Q: The target is a type II toxin-antitoxin system HicB family antitoxin from Duganella.

Target sequence: MKIPVVVFKDEGSVFGTCVPDIRGLHSCGRTLDEALQNTCEALRNHIELLLEMGEEVEVHPSPLRDLQSRSDYAGGTWHFLHIEPALLLPQPAAASSLSSKPV

Starting binder: SPRRRYTLTIRYNEQGNPTISLLGGGPPPIQIQENPEYDEQIEVLLSLTLREIRRELEEMEEPDPELLEIYRYLEELRERVRRRIRRR

The predicted pose of the binder on its target:
Amino acid sequence: MKIPVVVFKDEGSVFGTCVPDIRGLHSCGRTLDEALQNTCEALRNHIELLLEMGEEVEVHPSPLRDLQSRSDYAGGTWHFLHIEPALLLPQPAAASSLSSKPV
Amino acid sequence: SPRRRYTLTIRYNEQGNPTISLLGGGPPPIQIQENPEYDEQIEVLLSLTLREIRRELEEMEEPDPELLEIYRYLEELRERVRRRIRRR
């Protein structure tokens, strides 16, 4: 699935990222590619941690047009991260075999 | 036992680049250890995080006290980082 990411770069600063559909996740890099790669790694770790905590993870990517109209993202450039849909699922079958022994 | 509604983490990857993650719930955040070598990166992350938290607080009819506490903590941290950057 494709997840929008907005990237900011002020003169003299590193690249910084926001993922509008994933609250509180920010990363950076000295190049655009590094910032996007770091954001993708951080997003995977974020999702995996939520699943380990027993949380359901739902990601509903916002339409890019809606995000681009928001003033809080003005001045940024838009990119997409690619996340395998299977990453969003709880651990199947192997976790089920554990639950078949309630003691 | 009351679990914090927000957990803030900073992680560094193998190249030393930091990432901020604000989670809903989890263990209480520990005071972030500052590393001046990455002040330039941390200042950017703090600015983005503060902007996002401020927007969330402004959308609330009654601001969440825990989120406001996190906002003020990060604001103070960013000012310390900015002072170091300006003095170099």
């Amino acid at each position: 699935m494709k997840i929008p990411v907005v990237v900011f770069k002020d003169e003299g600063s590193v690249f910084g990222t926001c993922v509008p559909d994933i609250r509180g996740l920010h990363s950076c890099g000295r190049t655009l590619d590094e910032a996007l790669q770091n954001t993708c790694e951080a997003l995977r770790n974020h999702i995996e941690l939520l699943l380990e905590m027993g949380e359901e993870v739902e990601v509903h990517p916002s339409p890019l047009r809606d995000l681009q109209s928001r003033s809080d993202y003005a001045g940024g450039t838009w990119h997409f991260l690619h996340i395998e849909p299977a990453l969003l699922l709880p651990q199947p079958a192997a976790a089920s075999s554990l639950s078949s022994k309630p003691v | 036992s009351p679990r914090r509604r927000y957990t803030l983490t900073i992680r560094y990857n193998e190249q030393g680049n930091p990432t901020i993650s604000l989670l809903g719930g989890g263990p209480p955040p520990i005071q972030i250890q500052e590393n001046p070598e990455y002040d330039e990166q941390i200042e950017v992350l703090l600015s983005l995080t503060l902007r996002e938290i401020r927007r969330e607080l402004e959308e609330m009819e009654e601001p969440d006290p825990e989120l406001l506490e996190i906002y003020r903590y990060l604001e103070e941290l960013r000012e310390r980082v900015r002072r170091r950057i300006r003095r170099r």

A: All structures and binding outcomes here are computed, not measured.

Q: How would histidines in place of the binder's Tyr6 and Gln15 change its engagement with the target?

A: Predicted engagement is about unchanged, so the starting design remains the incumbent. On strand 1, His6 hydrogen-bonds to target Arg23, where tyrosine packed. His15, in a loop, gives up only a faint contact with target Glu34.

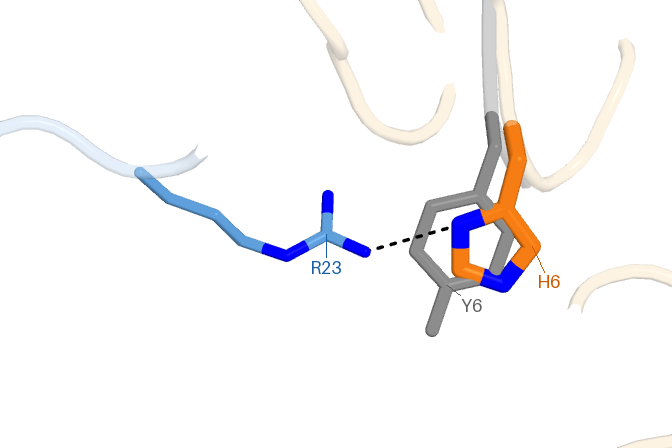
Histidine in place of Tyr6 near target Arg23, with old side chains gray, new ones orange and target residues blue. Throughout, dashed lines are the polar contacts of just the one model drawn; some don't hold up in repeat predictions, and the text doesn't count them.

Q: Would tryptophan in place of Tyr6, glutamine in place of Gly24 and histidine in place of Thr49 bind better or worse?

A: Neither, by prediction, and the incumbent stays. Trp6 still rests against target Arg23, which Gln24 only grazes. His49, on helix 1, packs against target Gly24 and His26, but binder Ile20 loses its backbone bond to that histidine. Gain and loss may cancel.

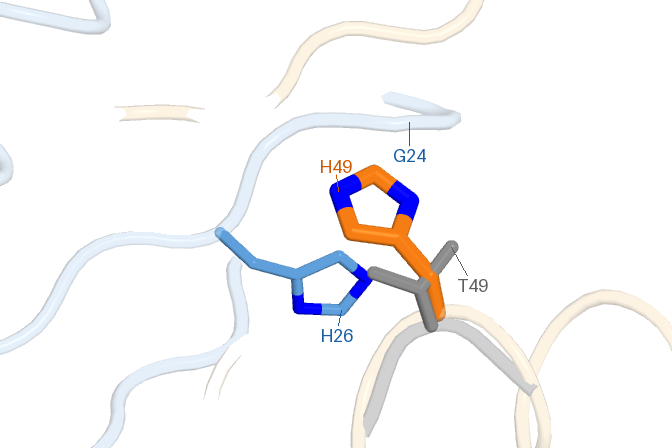
Histidine in place of Thr49, with target Gly24 and His26.

Q: Do phenylalanine in place of Ile20, glutamine in place of Leu45 and tyrosine in place of Arg55 make a weaker binder?

A: Yes, far weaker in the model. Phe20 keeps strand 2's backbone bond to target His26. Gln45 puts a polar amide where leucine covered target His26, Ser27 and Cys28, and Tyr55 loses the salt bridge to target Asp72. Either could be costly.

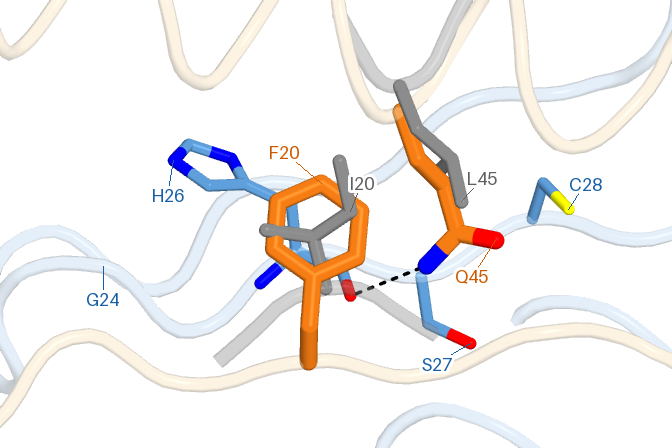
Glutamine in place of Leu45 and phenylalanine in place of Ile20, with target Gly24, His26, Ser27 and Cys28.

Q: What do proline in place of Leu48, arginine in place of Glu52 and valine in place of Glu56 do to engagement?

A: They weaken predicted engagement sharply. No reliable bound arrangement emerges, so the new contacts are unknown. Proline plausibly disrupts helix 1 where leucine nestled against target Phe8, Gly16, Thr17, Cys18 and His26. Both glutamates also had polar partners, including target His26 and Arg23.

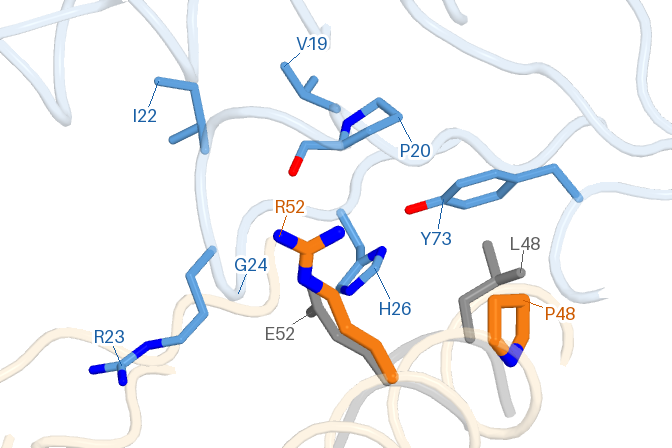
Arginine in place of Glu52 and proline in place of Leu48, overlaid on the incumbent's pose near target Arg23, Gly24 and His26.

Q: Is binding better or worse with asparagine in place of Ser21 and isoleucine in place of Leu22?

A: Worse, the prediction says. Asn21, on strand 2, turns glancing contacts into hydrogen bonds with target Gly24 and His46 and packing against Leu25. Ile22 keeps leucine's hold on target Gly24. These contacts don't explain the decline.

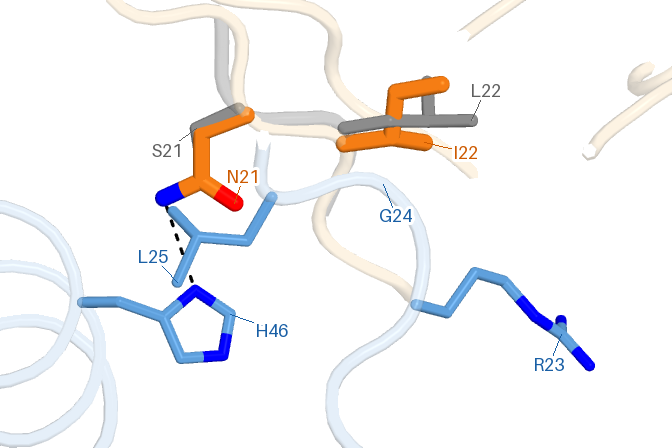
Asparagine in place of Ser21 and isoleucine in place of Leu22, with target Gly24, Leu25 and His46.

Q: Might tyrosine in place of Glu40 weaken the binder?

A: Yes, it is predicted to. Both side chains merely brush the target around Val14. Further along helix 1, binder Leu48 loses contact with target Thr17, so the cost may be indirect.

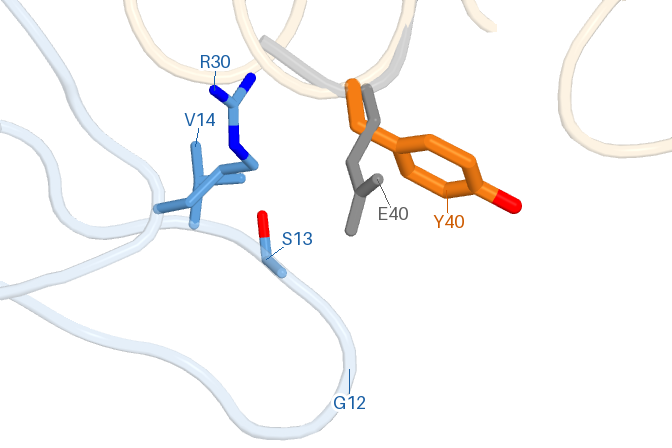
Tyrosine in place of Glu40, with target Gly12, Ser13 and Val14.

Q: How does engagement respond to histidine in place of Leu23 and tryptophans in place of Leu45 and Glu56?

A: Modelled engagement falls steeply. Leu23 lay against the target helix at His46, Leu49 and Leu50; histidine reaches only Leu49. Trp45 retains only target His26, and Trp56 loses the salt bridge to target Arg23. The rings probably fit poorly, though their effects can't be separated.

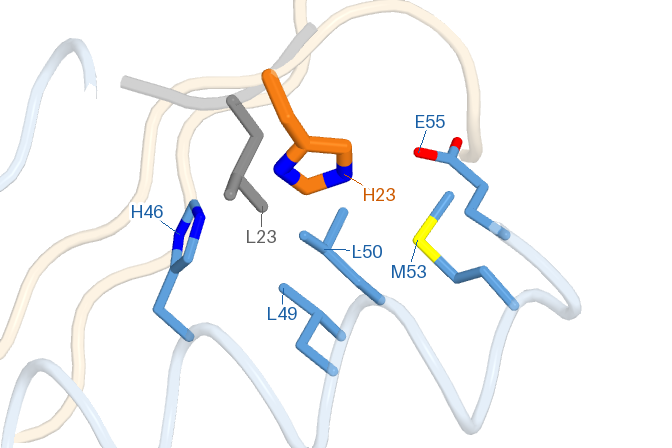
Histidine in place of Leu23, with target His46, Leu49, Leu50 and Met53.

Q: Would methionine in place of Ile20, isoleucine in place of Leu23 and arginine in place of Pro29 beat the incumbent?

A: Yes, predicted binding is better, and this mutant becomes the incumbent. Ile23 keeps leucine's partners and adds target Met53, consistent with a hydrophobic side chain suiting that greasy patch. Met20 preserves the backbone bond to target His26, and position 29 still has no lasting contact. No single change can take the credit.

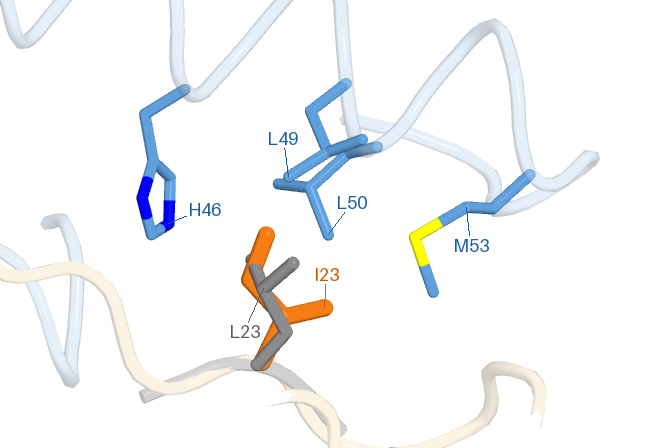
Isoleucine in place of Leu23, with target His46, Leu49, Leu50 and Met53.

Q: Is the binder weaker with asparagine in place of Thr19, lysine in place of Gly26 and aspartate in place of Leu45?

A: Yes, much weaker by prediction. Asn19 keeps the hydrogen bond to target Ser27, while Lys26, in a loop, loses a faint touch on target Met53. Asp45 no longer reaches target His26, and burying its charge in leucine's spot is probably expensive.

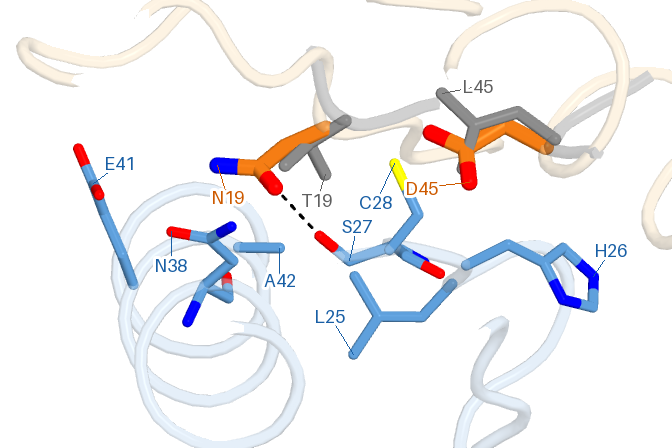
Asparagine in place of Thr19 and aspartate in place of Leu45, with target His26, Ser27, Cys28, Asn38 and Ala42.

Q: How would tyrosine in place of Ile23 and glutamine in place of Leu45 affect engagement?

A: They greatly weaken it in the model. Both keep their predecessors' target neighbours, so the contacts alone give no explanation. Glutamine may be too polar against target His26, Ser27 and Cys28, or tyrosine too bulky against the target helix.

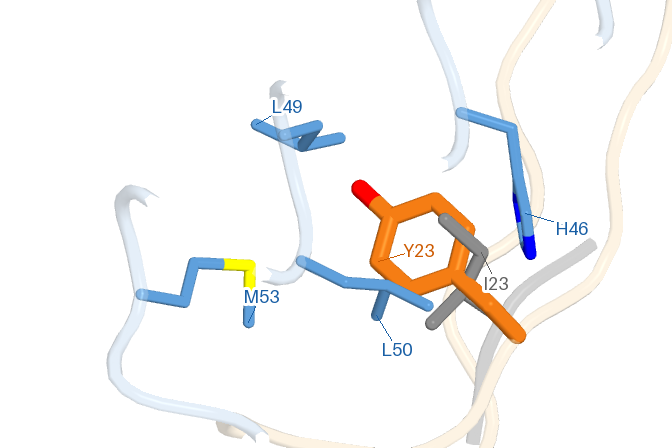
Tyrosine in place of Ile23, with target His46, Leu49, Leu50 and Met53.

Q: Do threonine in place of Ser21 and tyrosine in place of Glu52 bind better or worse?

A: About the same, as computed, so the incumbent holds. Thr21 trades a hydrogen bond to target His46 for packing against Leu25. Tyr52 lies against target Arg23, Gly24 and His26 without glutamate's hydrogen bonds, while binder Thr49 gains one to that histidine, perhaps compensating.

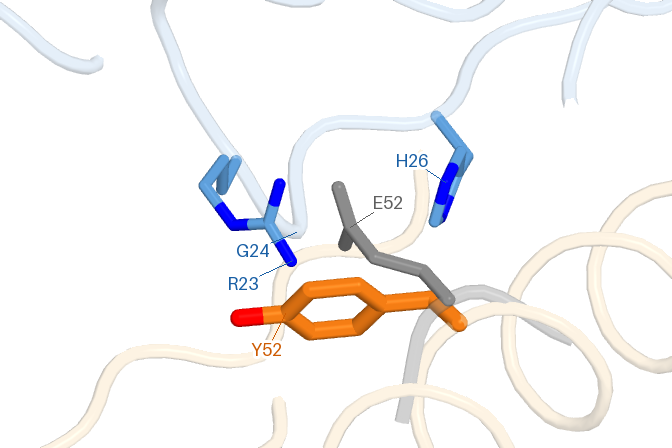
Tyrosine in place of Glu52, with target Arg23, Gly24 and His26.

Q: Could you tell me whether phenylalanine in place of Leu48 makes a weaker binder?

A: It does, by a wide predicted margin. The ring keeps target Gly16, Cys18 and His26 and adds Phe8, but binder Thr49 stops packing against that histidine. The site seems sized for leucine, and a larger, rigid group may push helix 1 out of position.

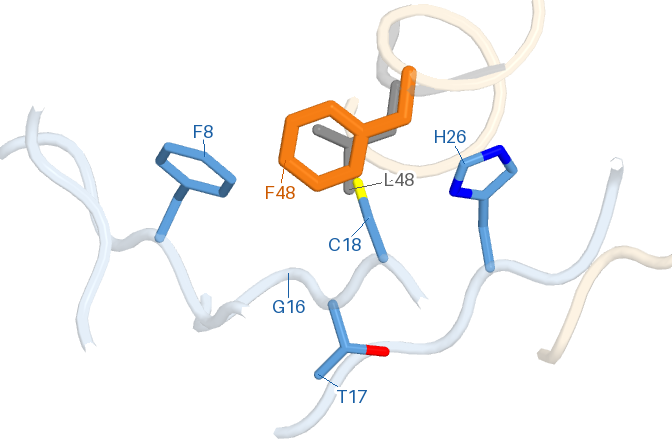
Phenylalanine in place of Leu48, with target Phe8, Gly16, Cys18 and His26.

Q: What happens to engagement with methionine in place of Ile23?

A: Predicted engagement hardly moves, and isoleucine stays. Methionine holds target His46 and Leu49 but lets go of Leu50 and Met53. Hydrophobic character may matter more here than touching the whole patch.

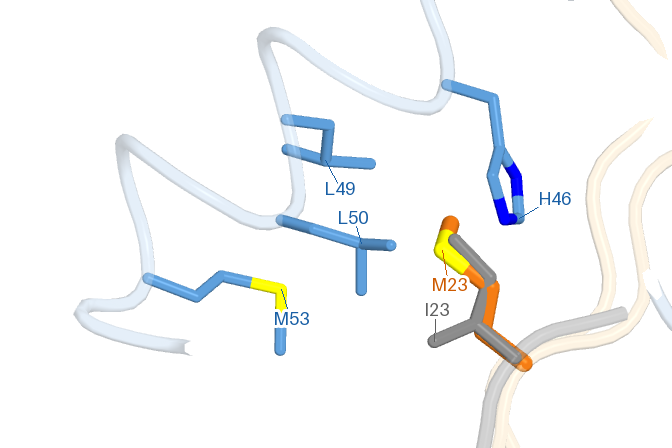
Methionine in place of Ile23, with target His46, Leu49, Leu50 and Met53.

Q: Would arginine in place of Glu56 and valine in place of Leu68 bind better or worse than the incumbent?

A: Better, by prediction, and both carry forward. Arg56 trades a salt bridge with target Arg23 for a hydrogen bond to its backbone, despite the like charges. Binder Thr49 and Arg55 gain hydrogen bonds to target His26 and Tyr73, respectively, while binder Glu52 loses its bonds to target Gly24 and His26. This rearrangement may help, but Val68, on helix 2 without steady target contact, could also contribute.

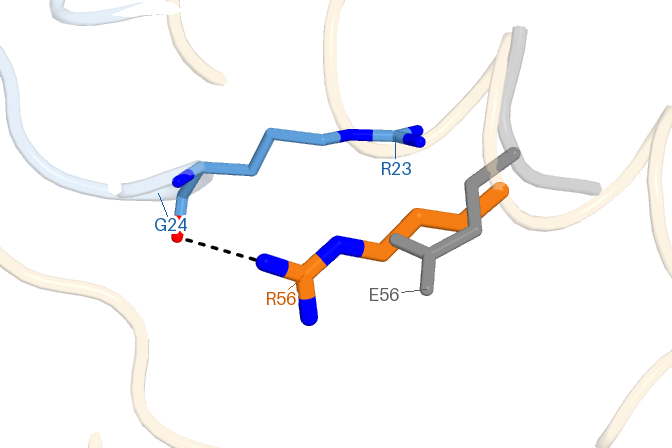
Arginine in place of Glu56, with target Arg23 and Gly24.

Q: Does leucine in place of Thr9 make the binder weaker?

A: No, stronger in the model, and it becomes the incumbent. Threonine had no lasting contact; leucine just reaches from strand 1 to target Leu49, perhaps extending the hydrophobic cover. Binder Arg51 also switches from target Phe8 to a hydrogen bond with Asp72's backbone. So light a touch may not explain the whole gain.

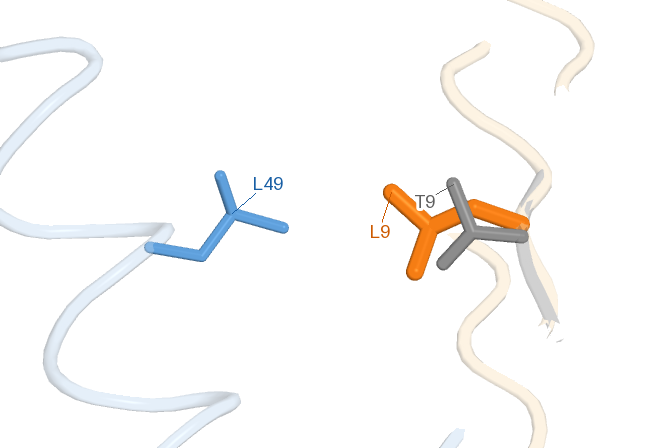
Leucine in place of Thr9, with target Leu49.

Q: How would valine in place of Arg11, glutamine in place of Thr19 and serine in place of Leu45 change engagement?

A: Predicted engagement drops heavily. Val11 loses faint contacts with the target helix, while Gln19 leaves target Ser27 and hydrogen-bonds to Glu41 and Asn45. Little Ser45 scarcely reaches target His26, Ser27 and Cys28, probably leaving a gap those bonds cannot offset.

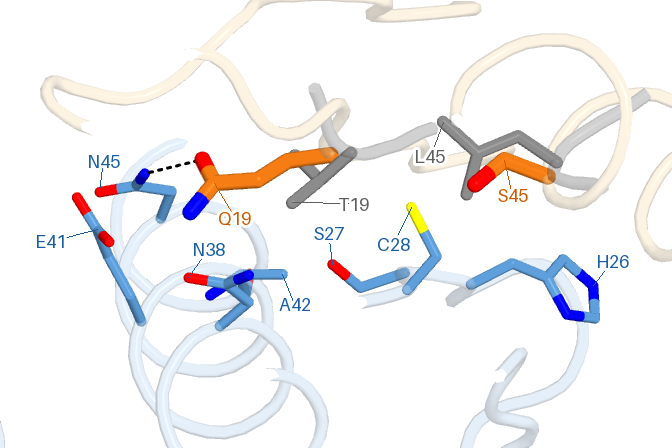
Glutamine in place of Thr19 and serine in place of Leu45, with target His26, Ser27, Cys28, Glu41 and Asn45.

Q: Is binding better or worse with lysine in place of Asn17, glutamine in place of Leu45 and isoleucine in place of Thr49?

A: Far worse, as modelled. Lys17 exchanges packing against target Asn38 for a salt bridge to Glu34. However, Gln45 loses target His26, and Ile49 touches that histidine but cannot supply threonine's hydrogen bond. Loosening the grip there is a plausible cause.

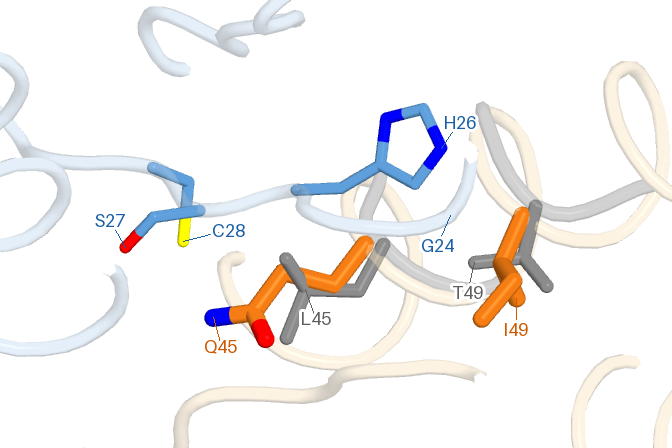
Glutamine in place of Leu45 and isoleucine in place of Thr49, with target Gly24, His26, Ser27 and Cys28.

Q: Which design is best overall?

A: The incumbent carrying Leu9, Met20, Ile23, Arg29, Arg56 and Val68. It is predicted to bind far better than the start, with a confidently modelled interface.

Its sequence: SPRRRYTLLIRYNEQGNPTMSLIGGGPPRIQIQENPEYDEQIEVLLSLTLREIRRRLEEMEEPDPELVEIYRYLEELRERVRRRIRRR

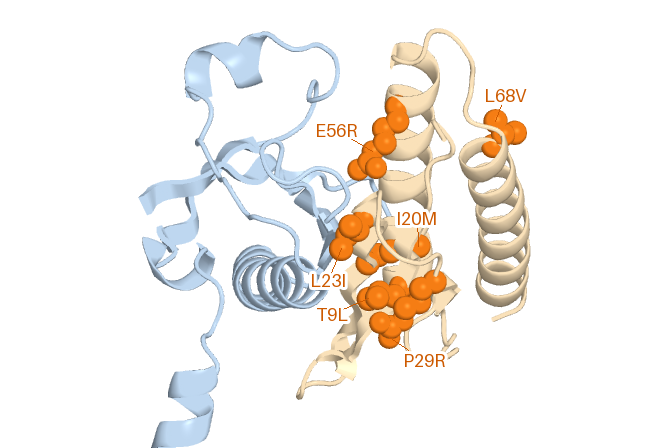
The final complex, with the target pale blue, the binder pale orange and changed side chains as orange spheres.

Q: What does this target want from a binder?

A: The predictions favor a strand whose positions 20 and 22 pair backbone to backbone with target His26 and Gly24. Position 23 suits a non-aromatic hydrophobic side chain against target His46 and Leu49, with leucine nearby at 9.

On helix 1, they favor Leu48 against target Gly16, Cys18 and His26, and Leu45 over target His26, Ser27 and Cys28. Every mutant replacing Leu45 fares far worse, though each carries other changes too. Polar partners complete the best design: binder Thr49 for target His26, Arg51 and Arg55 for target Asp72, and Glu52, Arg56 and Glu59 for target Arg23. Positions 6, 49 and 52 appear to tolerate some variation.

The predictions argue against phenylalanine at 48, tyrosine at 40 and, less directly, proline within helix 1 or polar or bulky residues at 45. Extra hydrogen bonds elsewhere do not appear to make up for disturbing the two central leucines.